Substitutions in a minibinder against UDP-glucose dehydrogenase

The target was UDP-glucose dehydrogenase from Bacteroidota, possibly a single domain of it.

Target sequence: MNKDKIAVIGLGYVGLPLARLFATKFNVVGFDINQSRIEALSNGIDATLEVEEEVLKSVLKTSQNDENGLICSSNLDDIKDCNYYIITVPTPIDKNNRPDLTPLYKSSETVAKVLKKGDIVIYESTVYPPV

Starting binder: GRRYRLVVLRAEENRVEAVADPEAEEDDDDEEEAFERVLRAGQNGEPVDLSEYPEYDRLVRILSREYRARQ

The two are predicted to dock like this:
Amino acid sequence: MNKDKIAVIGLGYVGLPLARLFATKFNVVGFDINQSRIEALSNGIDATLEVEEEVLKSVLKTSQNDENGLICSSNLDDIKDCNYYIITVPTPIDKNNRPDLTPLYKSSETVAKVLKKGDIVIYESTVYPPV
Amino acid sequence: GRRYRLVVLRAEENRVEAVADPEAEEDDDDEEEAFERVLRAGQNGEPVDLSEYPEYDRLVRILSREYRARQ
Repeated sequence: MNKDKIAVIGLGYVGLPLARLFATKFNVVGFDINQSRIEALSNGIDATLEVEEEVLKSVLKTSQNDENGLICSSNLDDIKDCNYYIITVPTPIDKNNRPDLTPLYKSSETVAKVLKKGDIVIYESTVYPPV
Repeated sequence: GRRYRLVVLRAEENRVEAVADPEAEEDDDDEEEAFERVLRAGQNGEPVDLSEYPEYDRLVRILSREYRARQ
């Protein structure tokens, strides 16, 4: 267990601050299907304003390596070597006041494509803290 | 805000199964420390029964089906 590599799946207002926090201690890949979000984040720009540019740049890496830090990617190949997958996609409320679990299901299918024996998948509660 | 609750799954030989988080604490305000404990618990936890929580049981089934299909 000497080379933990963590994928954070979903870089919205929950996932990005978490990925940045973990990047201070771990080798982290932030994964999101939104390519324009990935491009902005890779240049230190968080359009959601949850993470300041200076803070984000302090953990960003320019290439995959074994050091602590953050690489943002929309490419599944970049998370295939991770041993922890943290799923932080939203569970919005639908018109019937029930959580819409479709993003959780789709992200689970995505992670399942790269999951290996011994890997850990972590889901956050469907209850969000207030912003 | 509400307490943080995490569901931890481990990939086994032919399936994915939920495992216990023996160090989860309901009033833990340090999010980083809580996640670090969960990462450790994922390696050491014992299998748990999610039948009371069908949303999470379904996530386990989705992961297991796709994971097993690739074996």

All structures and outcomes here were predicted by computer, and none was tested experimentally.

The first mutant combined L9I, E31D, L39F and L59Q. Binder Leu9 lay on target Tyr123, Glu31 near target Glu124, Leu39 on target Phe26 and Tyr84, and Leu59 on target Leu104, Tyr105 and Tyr123. Relative to the starting design, the first parent, the predicted interaction was neither stronger nor weaker, so the parent stayed. Phe39 reached further hydrophobic residues while Gln59 kept only target Leu104, so gains and losses may have cancelled.

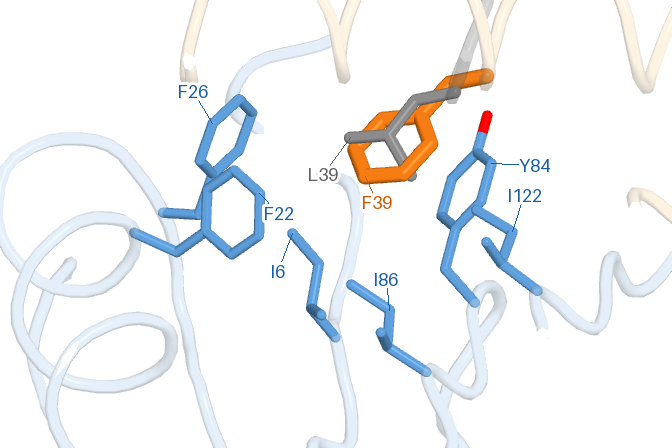
L39F beside target Phe22, Tyr84 and Ile122, with the old side chain gray, the new one orange and target residues blue. Only one of the repeated predictions is pictured each time, with dashes for its possible hydrogen bonds; the text follows the consensus of the predictions, so the two can differ.

Next came E31R, Y56Q and E66L. The binder's helical Glu31 and Glu66 faced like charges, target Glu124 and Glu109, while Tyr56 grazed target Ser125. The model indicated a large gain in affinity, and this mutant became the parent. Arg31 formed a salt bridge with target Glu124, Leu66 packed against target Ser108 and Glu109, and Gln56 had no steady contact. Relief of charge repulsion probably helped.

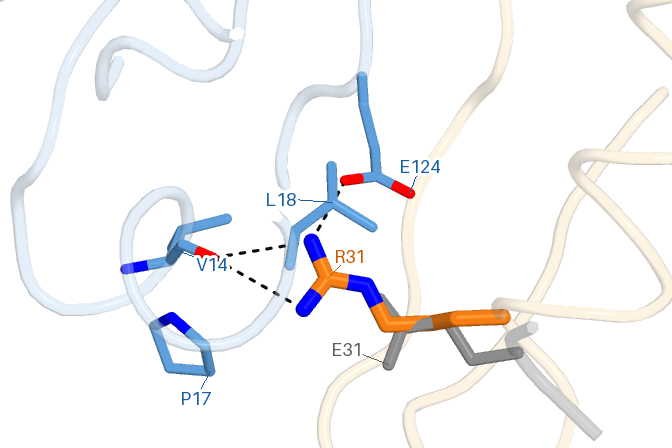
E31R with target Val14, Leu18 and Glu124.

L9F and V38A altered a binder strand residue on target Tyr123 and a helix residue on target Ile122. Set against the parent, the mutant was predicted to bind tighter, and replaced it. Both positions kept their partners, so the contacts left the gain unexplained, though an aromatic ring may suit the tyrosine.

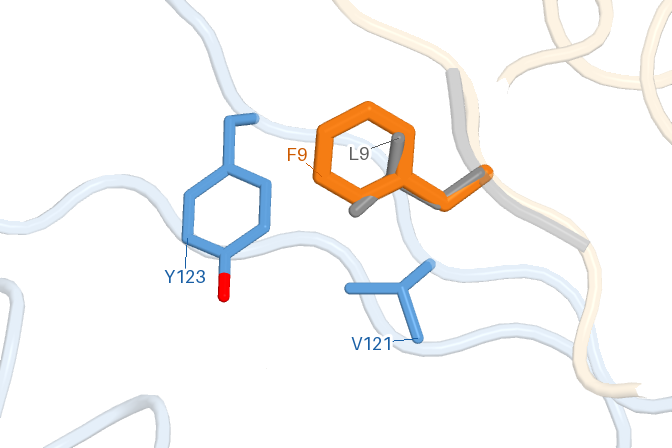
L9F with target Val121 and Tyr123.

F9L, R31E and Y67F changed the binder's ring on target Tyr123, its bridge to target Glu124, and a tyrosine hydrogen-bonded to the backbone of target Lys117. Together they weakened the predicted interaction and were discarded. Glu31 again faced a like charge and Phe67 lacked the bonding hydroxyl, either of which could have mattered.

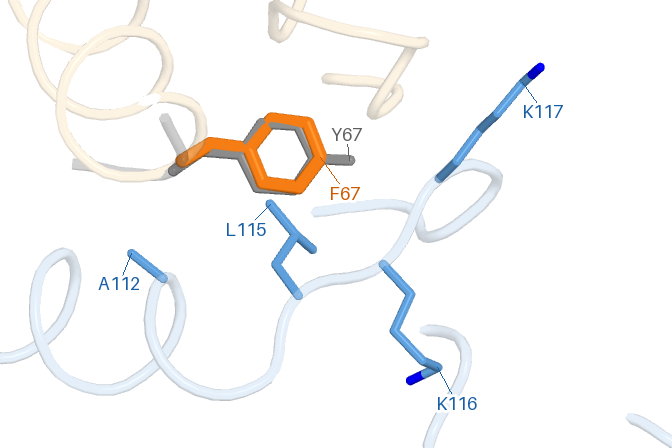
Y67F with target Leu115, Lys116 and Lys117.

Y4R, R31A and L66E replaced two binder residues touching target Glu124 and one touching target Glu109. The computed affinity showed no real difference, and the parent stood. Ala31 lost contact and Glu66 restored a like-charge pair, but Arg4 took over the bridge to target Glu124, perhaps compensating.

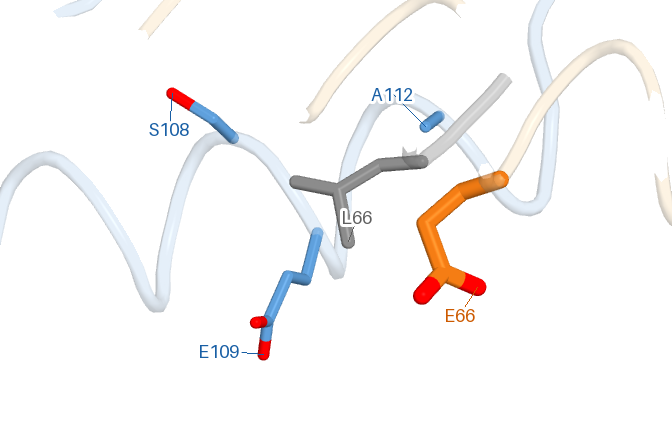
L66E with target Ser108, Glu109 and Ala112.

R5Q, L59F and Y67W followed. Binder Arg5 paired with the backbone of target Ser125, Leu59 touched target Leu104 and Tyr123, and Tyr67 lay along target Leu115 and Lys116. This mutant was predicted to bind far more weakly than the parent and was dropped. Both new rings added contacts, but binder Leu6 and Val8 left target Ile122, suggesting that the bulk displaced the strand.

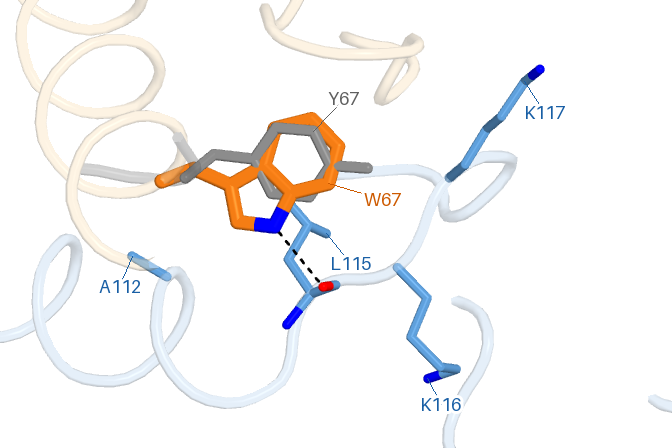
Y67W with target Ala112, Leu115 and Lys117.

The next mutant carried R3L, E25F, L39W and L63T. Binder Arg3 grazed target Val127 and Glu25 had no steady partner; Leu39 touched target Phe22, Phe26 and Tyr84, and Leu63 target Ser108, Ala112 and Val121. The modelled interaction was weaker than the parent's, so none was kept. Thr63 traded hydrophobic packing for a hydrogen bond to target Ser108, and Trp39 lost target Phe22, both plausible costs.

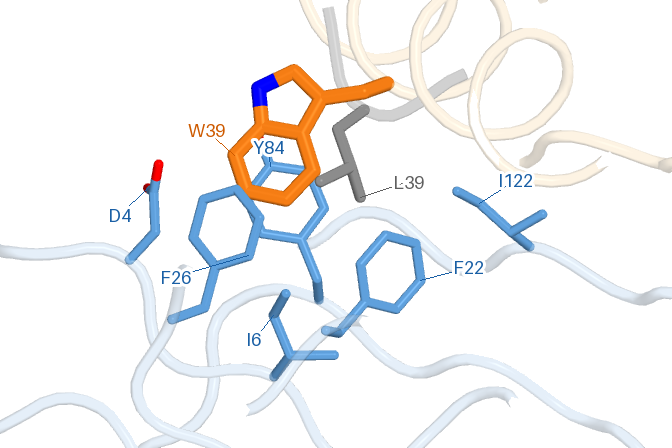
L39W with target Ile6, Phe22, Phe26 and Tyr84.

R2I and L66F changed a binder loop arginine bridging to target Glu124 and the leucine on target Ser108 and Glu109. The prediction was a loss in affinity, and the parent remained. Ile2 made no steady contact and Phe66 held only target Glu109, so lost charge pairing or poorer packing may have been responsible.

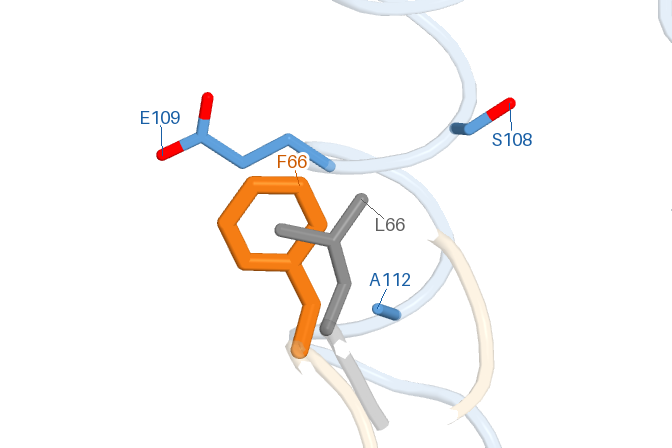
L66F with target Ser108, Glu109 and Ala112.

V7M, E32L, L63I and Y67F came together. Binder Val7 paired with target Tyr123, Glu32 bridged to target Lys25, Leu63 touched target Ser108, Ala112 and Val121, and Tyr67 bonded to target Lys117. Against the parent, predicted binding was much weaker, and the mutant was set aside. That bridge and bond vanished and Ile63 kept only target Val121, which apparently outweighed new packing by Met7 and Leu32.

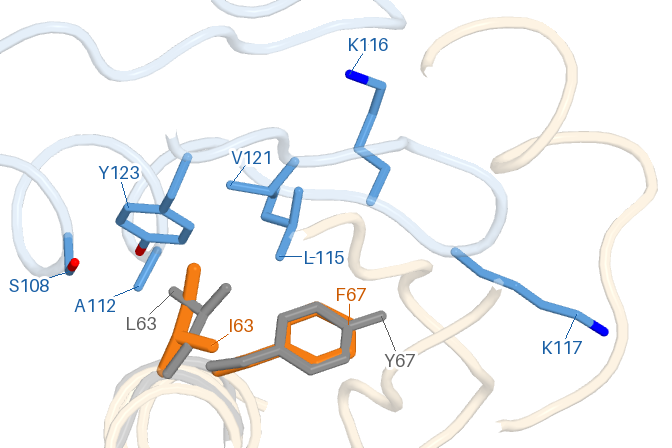
L63I and Y67F with target Ala112, Leu115 and Val121.

R5T, R10N and E36D shortened binder residues that met target Ser125, Ile120 and Lys25, respectively. They made the predicted interaction far weaker and were not retained. The model could not place this mutant reliably, so no contacts could explain the loss.

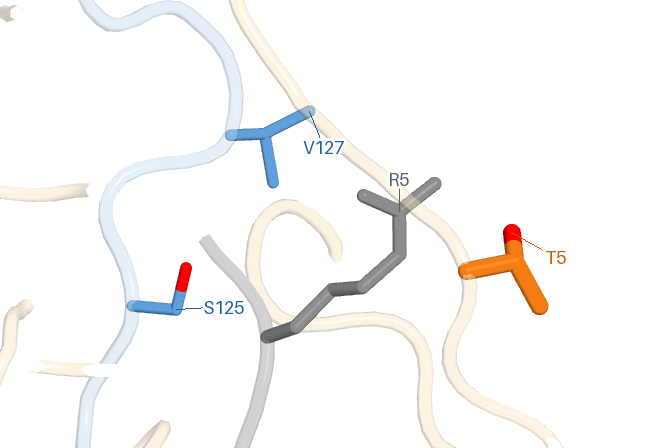
R5T, overlaid on the parent's pose, with target Ser125 and Val127.

A11V, D21L, L39M and Q43R were tried next. Binder Ala11, on the strand, touched target Leu115, Asp21 had no steady partner, and the helical Leu39 and Gln43 met target Tyr84. The model pointed to a gain in affinity, making this the new parent. Val11 added packing on target Lys116, Lys117 and Asp119, while flexible Met39 reached target Ile6 and Ile122. Arg43 kept the hydrogen bond to target Tyr84, and Leu21 stayed out of contact. Fuller packing probably helped, even though binder Tyr67 lost its hydrogen bond.

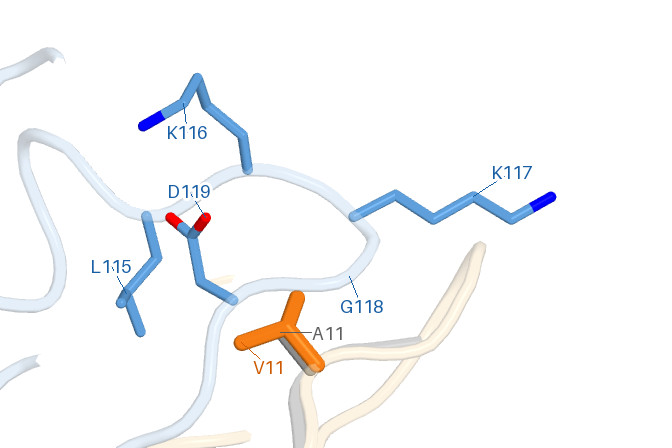
A11V with target Leu115, Lys116, Lys117 and Asp119.

V8A, E26A and L59Q altered binder Val8 on target Ile122, the unengaged loop residue Glu26, and Leu59 on target Tyr123. The mutant was expected to bind less tightly than the parent and went no further. Gln59 hydrogen-bonded to target Ser125, but Ala8 only brushed the target's strand, suggesting a cost in hydrophobic packing.

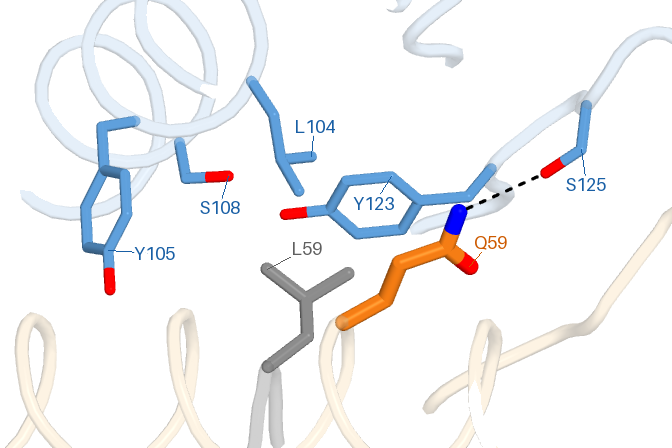
L59Q with target Leu104, Tyr123 and Ser125.

V8N, R31E, M39L and Q56F followed. Binder Val8 and Met39 touched target Ile122, Arg31 bridged to target Glu124, and Gln56 by then bonded to target Ser125. The predicted interaction became far weaker, and the parent was kept. All those contacts were lost or loosened, Glu31 faced a like charge, and backbone pairing shifted along the binder strand, so several causes were plausible.

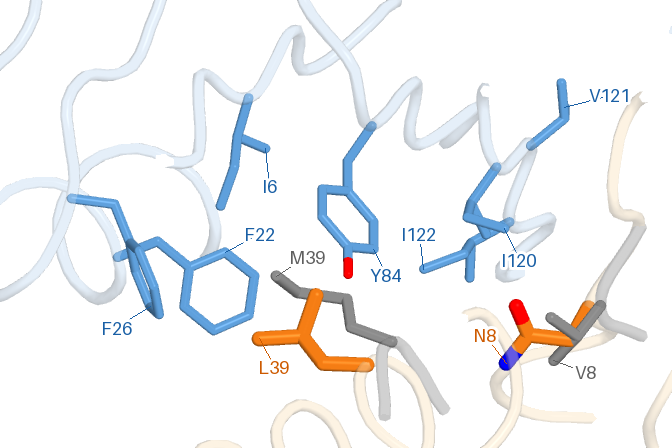
M39L and V8N with target Phe22, Tyr84 and Ile122.

V11H and E13Q changed the binder's valine against target Leu115 to Lys117 and its loop glutamate bridging to target Lys117. The computed result was a large loss in affinity, and both were dropped. His11 gained a hydrogen bond to the backbone of target Lys116, but neutral Gln13 lost the salt bridge. That loss, or histidine's bulk, may have been the cause.

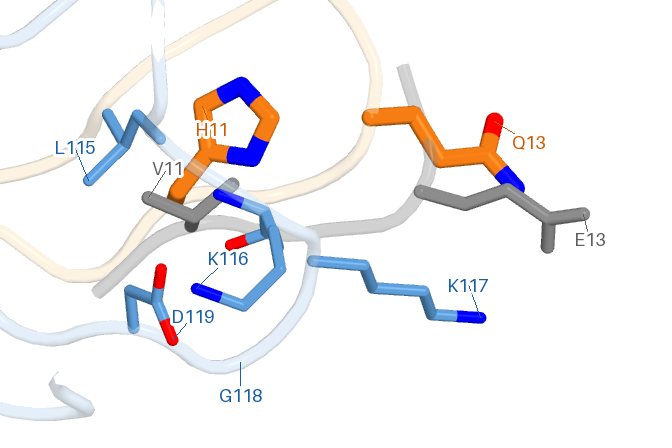
V11H and E13Q with target Leu115, Lys116 and Lys117.

L6A, E12L, E32D and A38P came next. Binder Leu6 touched target Glu124, Glu12 grazed target Lys117, Glu32 bridged to target Lys25, and Ala38 touched target Ile122. Compared with the parent, the mutant bound far more weakly in the model and was discarded. Asp32, apparently too short, lost its bridge, as did binder Arg31, and proline may have distorted the helix.

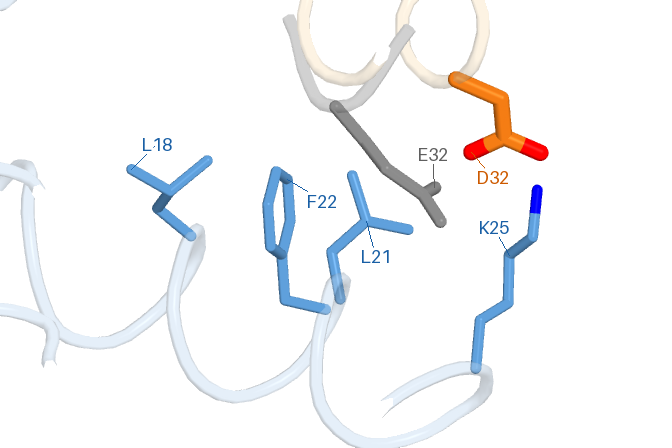
E32D with target Leu21, Phe22 and Lys25.

Y4A, V8L, F9V and L59G altered binder Tyr4 on target Glu124, Val8 on target Ile122, and Phe9 and Leu59 on target Tyr123. They greatly weakened the predicted interaction and were not adopted. Leu8 added target Ile120, but the three smaller residues each gave up packing, and glycine may have destabilized the binder's second helix.

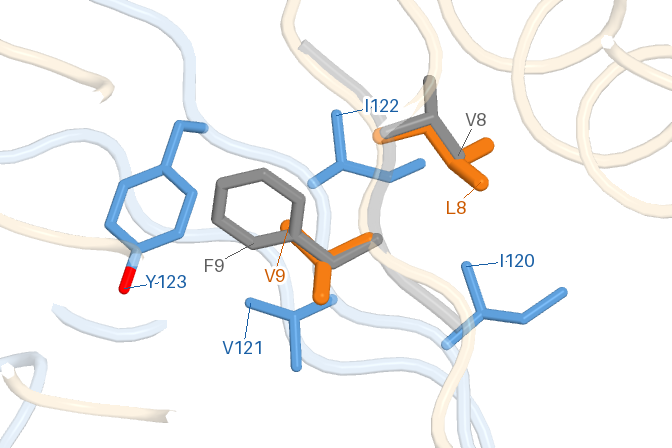
F9V and V8L with target Val121, Ile122 and Tyr123.

E46R and L59Q paired a binder loop position lacking steady contacts with the leucine on target Tyr123. A loss in affinity was predicted, and the parent stayed. Arg46 remained unengaged, while Gln59 touched target Leu104 instead of Tyr123. The polar glutamine was the likelier cause, although the first mutant had tolerated it in different company.

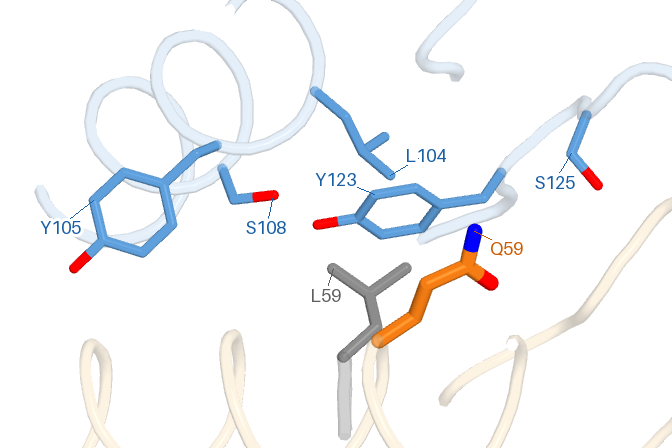
L59Q with target Leu104, Tyr105 and Tyr123.

F9I, E32D, G42F and L59F changed binder Phe9 and Leu59 on target Tyr123, Glu32 bridging to target Lys25, and Gly42, which grazed target Ile120. Beside the parent, this mutant was predicted to bind far more weakly and was dropped. No dependable pose emerged, so crowding by the new rings remained only a guess.

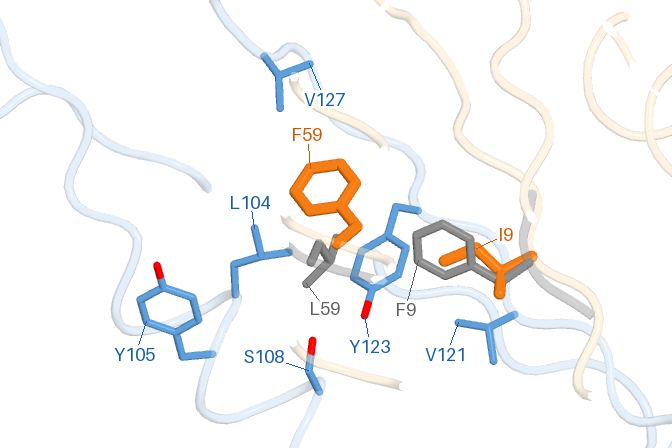
F9I and L59F with target Leu104, Val121 and Tyr123.

The best design was therefore the last parent, carrying L9F, A11V, D21L, E31R, V38A, L39M, Q43R, Y56Q and E66L. It was predicted to bind far better than the start, with a confidently modelled interface.

Final binder: GRRYRLVVFRVEENRVEAVALPEAEEDDDDREEAFERAMRAGRNGEPVDLSEYPEQDRLVRILSRLYRARQ

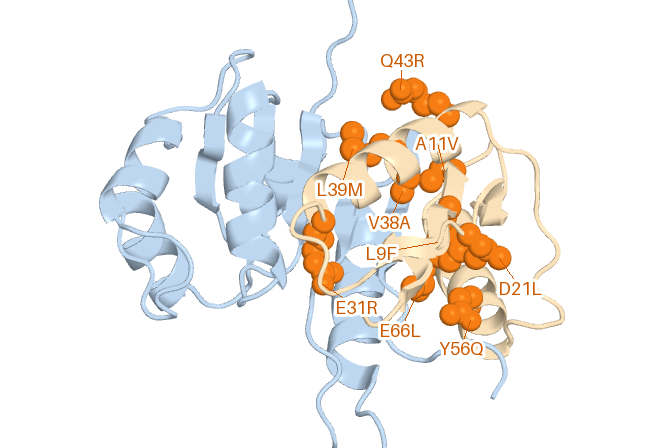
The final complex, with the target pale blue, the binder pale orange and side chains that differ from the start as orange spheres.

Because substitutions came in groups, preferences at single positions remained inferences. The predictions favored a binder strand, residues 5 to 11, pairing with the backbone of target Gly118 to Ser125. Along it they favored Val8 on target Ile122, aromatic Phe9 on target Tyr123 and compact Val11 by target Leu115. Hydrophobic helix residues flanked the strand: Phe35, which was never varied, and Met39 around target Phe22 and Ile122, and leucines at 59, 63 and 66 along target Tyr123, Ala112 and Glu109.

At the edges, the predictions favored complementary charges: a binder arginine near target Glu124, as at 31, and full-length glutamates at 32 and 36 for target Lys25 and at 13 for target Lys117. They argued against an acid at 31, shortened or neutralized salt-bridge partners, small or polar replacements at 8, 59 and 63, tryptophan at 39, phenylalanine at 59 or 66, and replacing Tyr67.